Interviewer: The site on this bacterial E2 family protein E mixes greasy side chains with acidic groups and exposed loop backbone. How can a small helical binder cover the former without stranding the latter?

The target sequence: MLTDILLQEIAGLRDGGYKVELIEGDGFANIILDDYPLPPMYNKQSTRLLLRIPISYPNGNPDMFWTAPDLLCEDGRTPTNADSLEDHLGQQWRRFSWHPQGWNPSIGNLSMYLEFVNNGLARAVKSNQ

The starting 63-residue minibinder: MSPTFRAIRIGFRMFRRRRRESGRSTLELFEQYAEYVLEFLDPDGKAPTELEESLEELRRLIQ

Predicted starting complex, target first:
């Protein structure tokens, strides 16, 4: 059973202009954001984005994020911490193994988490070698 | 409006909604929210200027 907090935050994202689908399954509230904009240096300008939100949200926080499986750096490299492909919801996804620190259930929300995702996407595409 | 400011504003609305029965003023809620935003999005203490500017811009709108 999904909490009112999660449902209101999904509505808030939709009000903010995000295209959000919600699919419950496997102990998660799975949300898919369509046409999610990407920072420079990827091989695409947007992607589908999957967040897997624990049913216990906000006490359980989201972790990692997933994109279209063919998302790569424009030079053909795999993004940092994103070499795994996983099946979720009957589709294949690229997993970005980026982990939030310091989640506070009383304050944290999905809009903040998307900024965490944006920071991760920007870092993952840059060459660190 | 920058994407960072938009995200900060949307998140603050979500936080205020959860706290609408707390009795706290909007400014008190903002100060609590802003402190957490910096800790969560910049855990290494290297806050980008855009994040700090977005928080200050929202603070001005709240007064």
């Amino acid at each position: 059973m999904l909490t009112d907090i999660l449902l209101q935050e999904i509505a808030g994202l939709r009000d903010g202009g995000y295209k959000v689908e919600l699919i419950e399954g496997d102990g998660f509230a799975n949300i898919i954001l369509d046409d999610y904009p990407l920072p420079p240096m990827y091989n695409k300008q947007s992607t589908r984005l999957l967040l897997r939100i624990p049913i216990s949200y906000p006490n359980g926080n989201p972790d990692m994020f997933w994109t279209a499986p063919d998302l790569l750096c424009e030079d053909g490299r795999t993004p940092t911490n994103a070499d795994s492909l996983e099946d979720h919801l009957g589709q294949q996804w690229r997993r970005f193994s980026w982990h939030p620190q310091g989640w506070n259930p009383s304050i944290g929300n999905l809009s903040m988490y998307l900024e965490f995702v944006n920071n991760g996407l920007a870092r993952a595409v840059k060459s660190n070698q | 409006m920058s994407p960072t400011f938009r995200a900060i504003r949307i998140g603050f609305r979500m936080f205020r909604r959860r706290r609408r029965e707390s009795g706290r003023s909007t400014l008190e809620l903002f100060e609590q929210y802003a402190e957490y935003v910096l800790e969560f999005l910049d855990p290494d203490g290297k806050a980008p200027t855009e994040l700090e500017e977005s928080l200050e811009e929202l603070r001005r709108l709240i007064q």

Designer: Every structure and outcome here is computed, with no measured affinity behind it. The binder's first helix lies against the target's Glu9, Gly12, Leu13 and Ser111. Its second meets the target loop around Trp103 and the helix bearing Met112, Glu115 and Phe116. Each trial makes substitutions in the template, the best binder so far.

Interviewer: Is predicted binding gained or reduced with Ile10Leu/Met14Val?

Designer: Greatly reduced. On the first helix, Leu10 keeps the target's Ser111 and adds Gly12, but Val14 loses Gly12, Leu13 and Ser111. Valine probably lacks methionine's reach, though neither substitution is isolated.

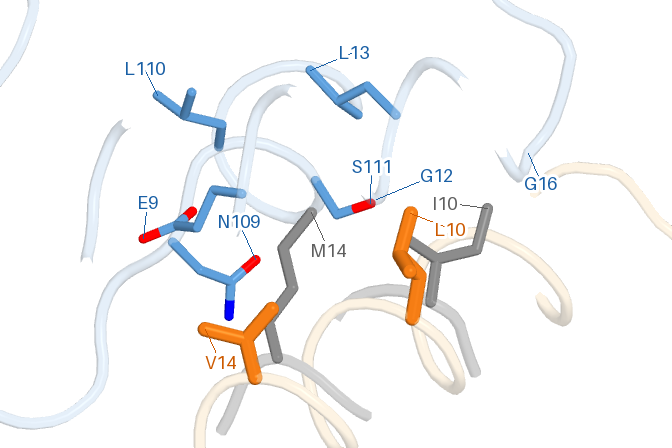
Met14Val and Ile10Leu near target Glu9, Leu13 and Ser111, with old side chains gray, new ones orange and target residues blue. Here and below, any dashes link polar atoms that lie close in one sampled model; the description keeps to bonds found in a majority of the models.

Interviewer: Where does Met14Gln/Phe40Glu land relative to the template?

Designer: Far below it in the predictions. The binder shifts, and Gln14 only grazes the target. On the second helix, Phe40 nestles among target Pro100, Trp103, Met112 and Phe116, whereas Glu40 makes just a backbone hydrogen bond with Gly102. Polar groups seem poor replacements for this hydrophobic contact.

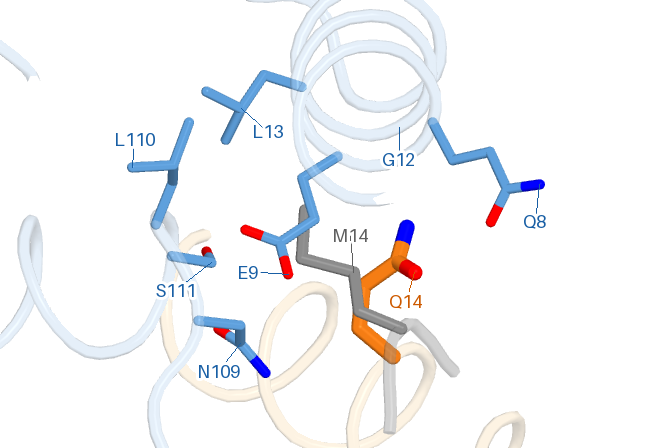
Met14Gln beside target Gln8, Glu9, Gly12 and Asn109.

Interviewer: Is Ile10His/Arg18Phe/Arg19Thr/Tyr33Ser predicted to bind more weakly or more strongly?

Designer: Much more weakly, by prediction. The variant cannot be placed reliably, so its contacts are unknown. In the template, the two first-helix arginines hydrogen-bond to the backbone of target Pro105 and Ser106, and second-helix Tyr33 rests against target Met112.

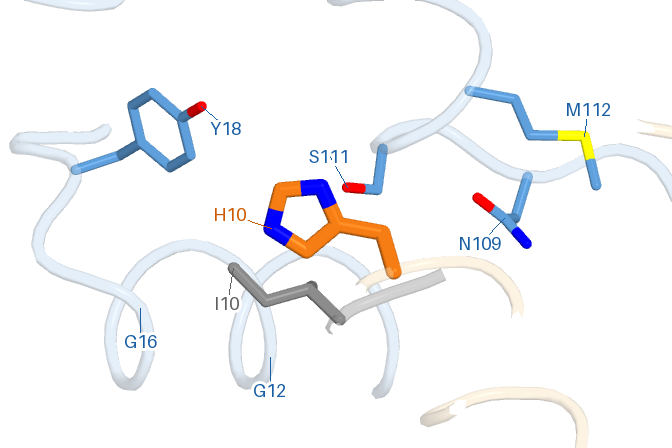
Ile10His, laid onto the earlier design's pose, near target Gly12, Tyr18 and Ser111.

Interviewer: Does Arg18Ile/Leu41Phe weaken predicted binding?

Designer: Yes, severely. Ile18 gives up arginine's contacts with target Ile5, Pro105 and Ser106, and its side chain cannot donate a hydrogen bond. Second-helix Phe41 adds target Met112, but neighboring Phe40 loses target Phe116, possibly through crowding.

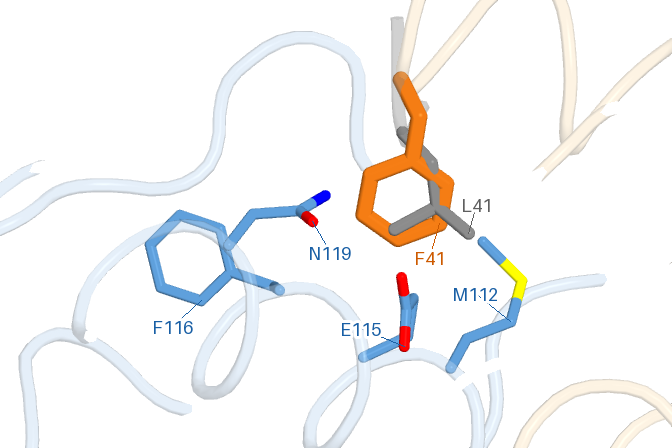
Leu41Phe beside target Met112, Glu115 and Phe116.

Interviewer: Tell me if Arg6Tyr/Ile10Leu/Phe15Met/Arg18Glu compromises binding.

Designer: It does, heavily, by prediction. All lie on the first helix. Tyr6 gains a hydrogen bond to target Gly16, while Leu10 and Met15 keep their partners. Glu18 retains only target Ile5. A carboxylate cannot donate to a backbone carbonyl as arginine does, which may contribute.

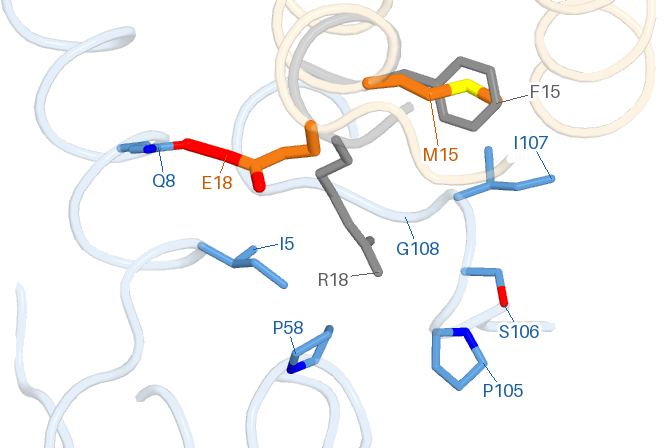
Arg18Glu and Phe15Met near target Ile5, Pro105, Ser106 and Ile107.

Interviewer: Is binding gained or reduced with Arg9Tyr/Arg19Ala?

Designer: Neither; it is predicted to stay about the same, so the template stands. Binder position 9 has no lasting contact either way. Ala19 drops the hydrogen bond to target Ser106, which looks dispensable, perhaps because Arg18 picks up the backbone of target Gly108.

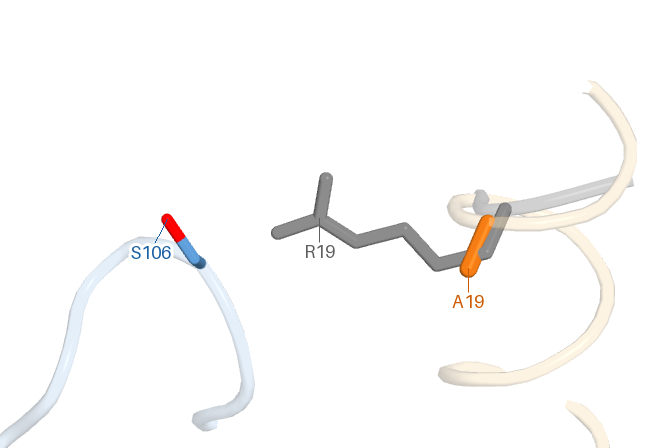
Arg19Ala beside target Ser106.

Interviewer: Where does Arg6Asn/Arg18Ile/Tyr33Ile/Leu41Ala land?

Designer: Far below the template in predicted binding. No dependable arrangement emerges. The substitutions remove Arg18's hydrogen-bonding group and shrink side chains facing target Met112 and Phe116, but their effects cannot be separated.

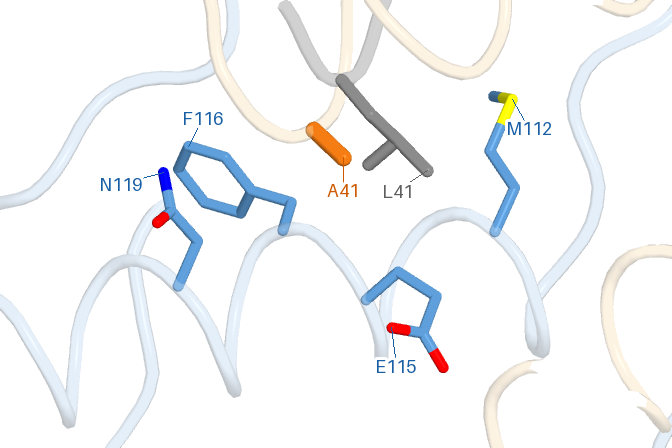
Leu41Ala near target Met112, Glu115 and Phe116.

Interviewer: Would predicted binding be weaker or stronger with Ile10Thr/Phe40Met?

Designer: Much weaker, most likely. Thr10 still meets target Ser111, with less nonpolar surface. Met40 holds target Pro100 and Met112 but loses Gln101, Trp103 and Phe116. A flexible chain may fill this space less well than a flat ring.

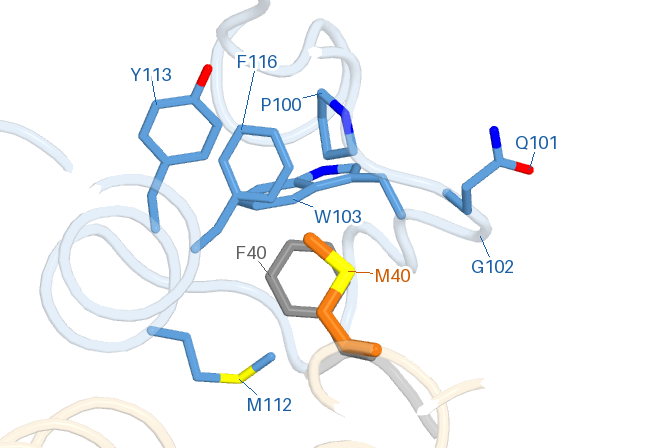
Phe40Met among target Pro100, Trp103, Met112 and Phe116.

Interviewer: Does Phe40Asp/Leu41Val weaken binding?

Designer: Yes, the predicted loss is large. Asp40 trades the ring's contacts for a hydrogen bond to the backbone of target Trp103, probably a poor exchange in hydrophobic surroundings. Val41 leaves target Phe116 for Asn119, and Arg18 loses target Ile5 and Pro105.

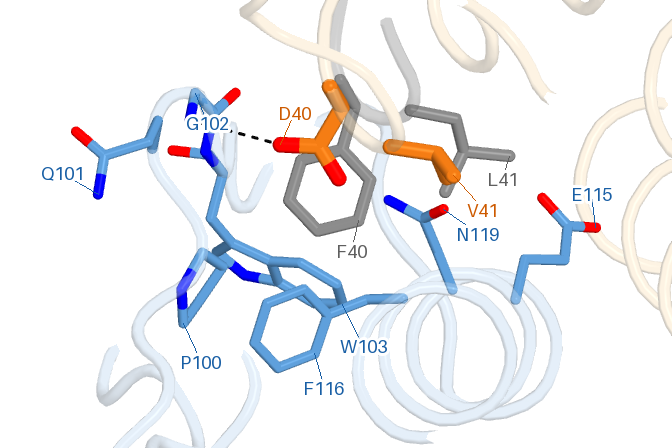
Phe40Asp and Leu41Val near target Trp103, Glu115, Phe116 and Asn119.

Interviewer: Tell me if Ala7Pro/Arg18Leu compromises binding.

Designer: Predicted binding falls sharply. Pro7 preserves alanine's contacts with target Ser111 and Glu115, though proline could strain the first helix. Leu18, like isoleucine earlier, finds no stable partner.

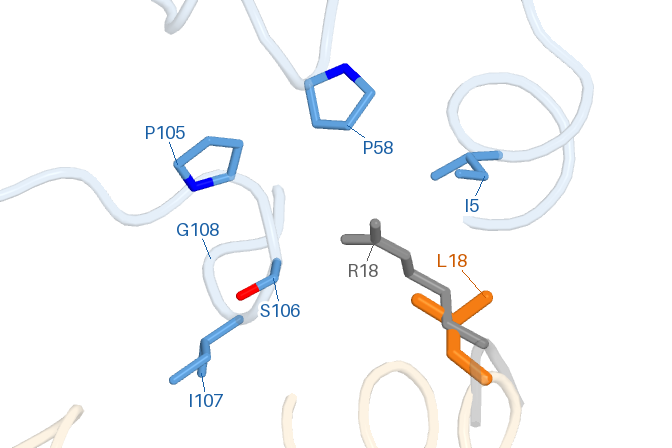
Arg18Leu near target Ile5, Pro105 and Ser106.

Interviewer: Is predicted binding gained or reduced with Arg19Met/Phe40Met?

Designer: Reduced. Met19 loses target Ser106, and Met40 again misses target Gln101 and Phe116. Since Ala19 was tolerated, I suspect the missing ring. The drop is smaller than with Ile10Thr/Phe40Met, perhaps because Met40 keeps target Trp103 and Arg18 forms a salt bridge with target Glu9.

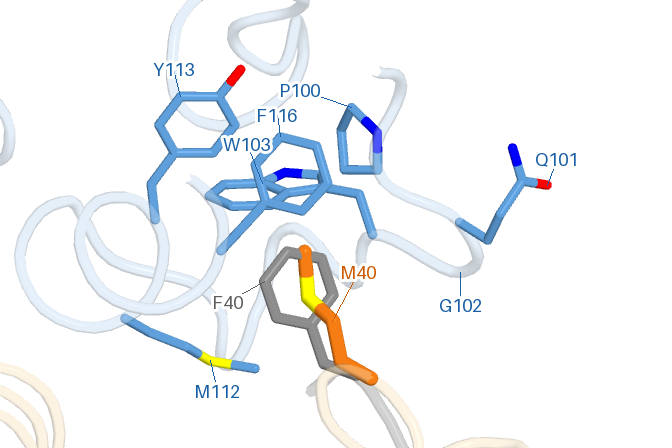
Phe40Met beside target Pro100, Trp103 and Met112.

Interviewer: Where does Gln32Ala/Tyr36Leu/Pro48Ser/Glu52Val land?

Designer: Far below the template, as modelled. On the second helix, Ala32 loses target Ile107. Leu36 keeps only Ile107, giving up tyrosine's wider contacts and its hydrogen bonds to the backbone of target Gly102 and Asn104. Binder positions 48 and 52, in a loop and the third helix, stay off the interface but could affect the fold.

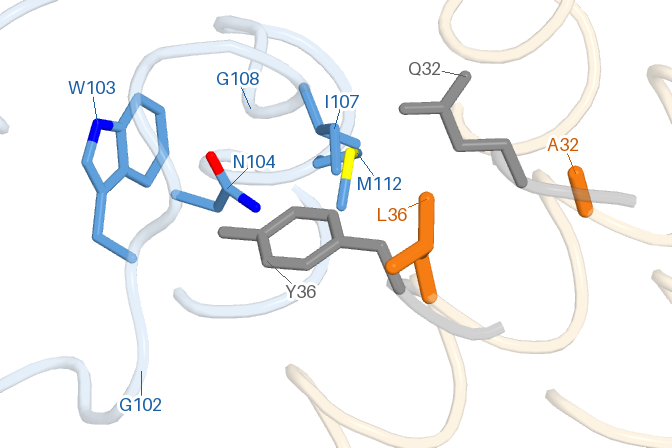
Tyr36Leu and Gln32Ala near target Gly102, Asn104 and Ile107.

Interviewer: Would Arg6Lys/Tyr36Ala be a weaker or stronger binder in the predictions?

Designer: Stronger, most likely, and it becomes the template. Where Arg6 only brushed target Gly16, Lys6 hydrogen-bonds to its backbone and lies against target Tyr18. Ala36 keeps only target Ile107, so tyrosine's hydrogen bonds appear unnecessary. Tyr33 gains target Ile107 and a hydrogen bond to Asn109, and Phe40 reaches target Tyr113. The small alanine may let the helix settle better, though lysine could equally be responsible.

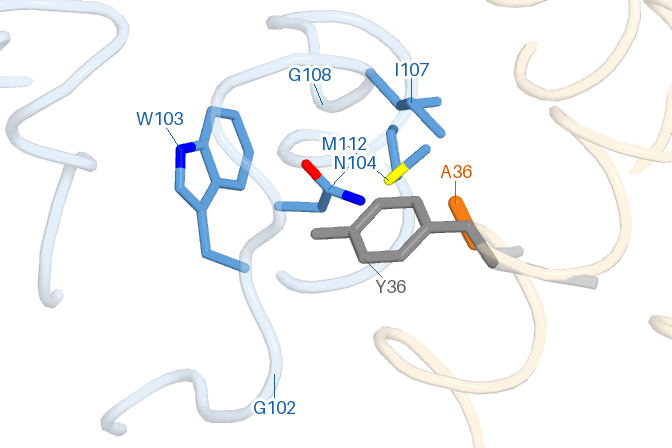
Tyr36Ala beside target Trp103, Asn104 and Ile107.

Interviewer: Does Lys6Arg/Leu51Ala weaken predicted binding?

Designer: Yes, it does. Arg6 matches lysine's contacts, and third-helix position 51 has no lasting contact either way, so the substituted residues offer little explanation. Elsewhere, Thr4 loses target Glu115 and Arg18 loses its packing against target Ser106.

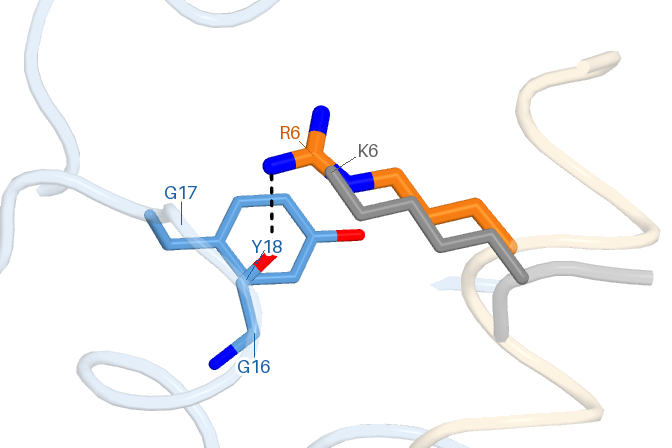
Lys6Arg near target Gly16, Gly17 and Tyr18.

Interviewer: Tell me if Gly11Asn/Phe15Trp/Arg18His/Ala36Val compromises binding.

Designer: Yes, severely in the predictions. The binder finds no trustworthy placement. First-helix Gly11 had a backbone hydrogen bond to target Asn109, while Phe15 and Ala36 met target Ile107. Enlarging them may obstruct that close approach, and Arg18's reach is lost too.

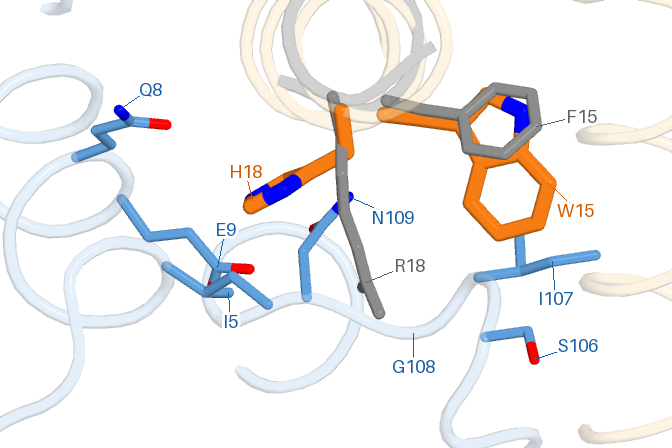
Arg18His and Phe15Trp, laid onto the earlier design's pose, near target Ile5, Ser106 and Ile107.

Interviewer: Is binding gained or reduced with Phe15Ile/Arg17Gln/Tyr33Met/Val37Trp?

Designer: Neither; predicted binding is roughly level, and the template stays. Ile15 keeps target Ile107, and first-helix Gln17 settles against target Gln8. Met33 loses target Met112 and Asn109, while second-helix Trp37 covers target Ser111 and Met112. Those changes may offset each other.

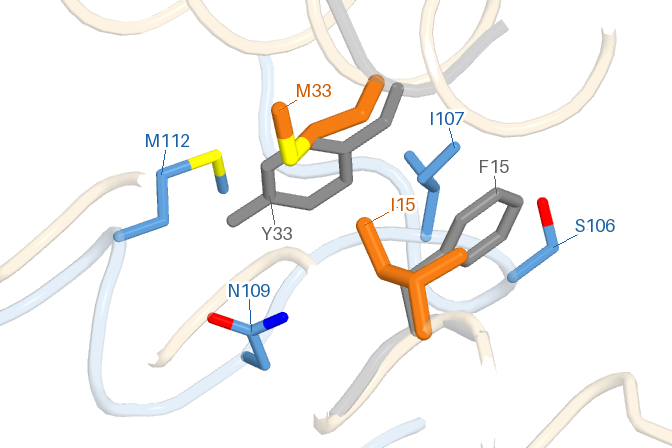
Phe15Ile and Tyr33Met near target Ile107, Asn109 and Met112.

Interviewer: Where does Ala36Leu/Phe40Val land?

Designer: Far below the template, by prediction. The complex is too uncertain to read contacts from. Valine is probably too short to replace the ring between target Trp103 and Phe116, and Leu36 may add to the loss.

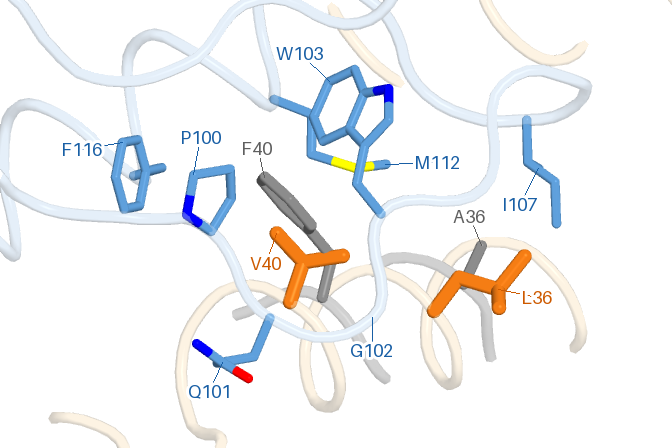
Phe40Val and Ala36Leu near target Trp103, Ile107 and Phe116.

Interviewer: Would modelled binding be weaker or stronger with Thr4Ser/Leu41Val/Asp42Tyr/Leu51Ala?

Designer: Stronger, most likely, so it becomes the template. First-helix Ser4 retains threonine's hydrogen bond to target Glu115. Val41 keeps Glu115 and Phe116 and adds target Asn119, including a backbone hydrogen bond. In the following loop, Asp42 had no stable contact, but Tyr42 hydrogen-bonds to Glu115 and leans on Asn119. Swapping an acid for a donor near glutamate plausibly helps. Ala51 only skims Glu115, and Pro3 gains target Pro37 and Asn118, while Lys6 and Tyr33 lose their hydrogen bonds. Val41 and Ala51 both appeared in earlier losses, so the credit belongs to the combination.

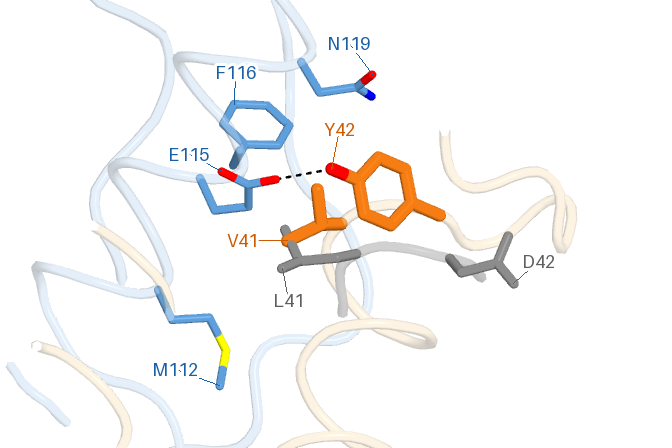
Leu41Val and Asp42Tyr beside target Glu115, Phe116 and Asn119.

Interviewer: Does Ser4Lys/Gln32Ile weaken predicted binding?

Designer: Yes, it does. Despite its opposite charge, Lys4 fails to replace serine's hydrogen bond to target Glu115, perhaps because it is too long. Pro3 loses target Pro37 and Asn118, and Ile32 makes only glancing contact with target Ile107.

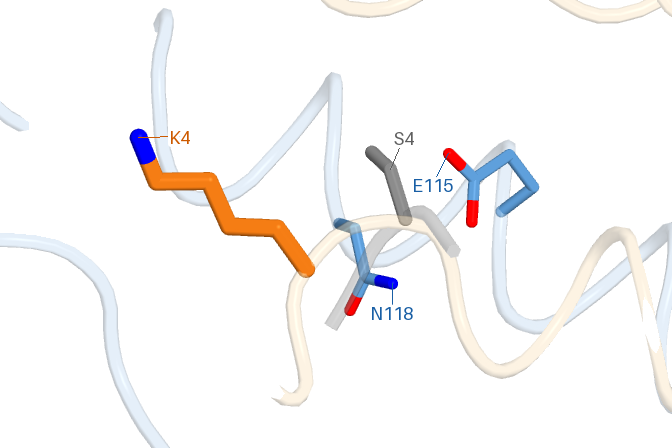
Ser4Lys near target Glu115 and Asn118.

Interviewer: Which design comes out best overall?

Designer: The one carrying Thr4Ser/Arg6Lys/Tyr36Ala/Leu41Val/Asp42Tyr/Leu51Ala. It is predicted to bind better than the starting design, with a confidently modelled interface.

Its sequence: MSPSFKAIRIGFRMFRRRRRESGRSTLELFEQYAEAVLEFVYPDGKAPTEAEESLEELRRLIQ

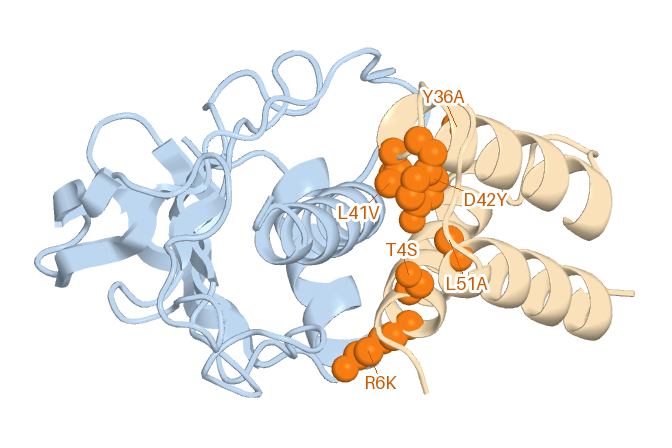
The whole final complex, with the target pale blue, the binder pale orange and side chains that differ from the start as orange spheres.

Interviewer: What does this target want from a binder?

Designer: The predictions favor hydrophobic anchors with polar contacts around them, though no substitution is tested alone. Phe40 supplies a ring among target Pro100, Trp103, Met112 and Phe116, and Met14 a long nonpolar chain across target Gly12, Leu13 and Ser111. Ile10 lies near target Tyr18, while Ala7 and Gly11 sit close against target Ser111 and Asn109.

The favored design also places the hydroxyls of Ser4 and Tyr42 at target Glu115, Val41 at target Asn119, Lys6 at target Tyr18 and a small Ala36 at target Ile107. Binder positions 9, 15, 17, 19, 33 and 37 tolerate some variation.

The predictions argue against acidic or smaller residues at binder position 40, and short or polar ones at 14. They also favor keeping Arg18: every variant replacing it fares much worse, although it has no steady contact in the final model.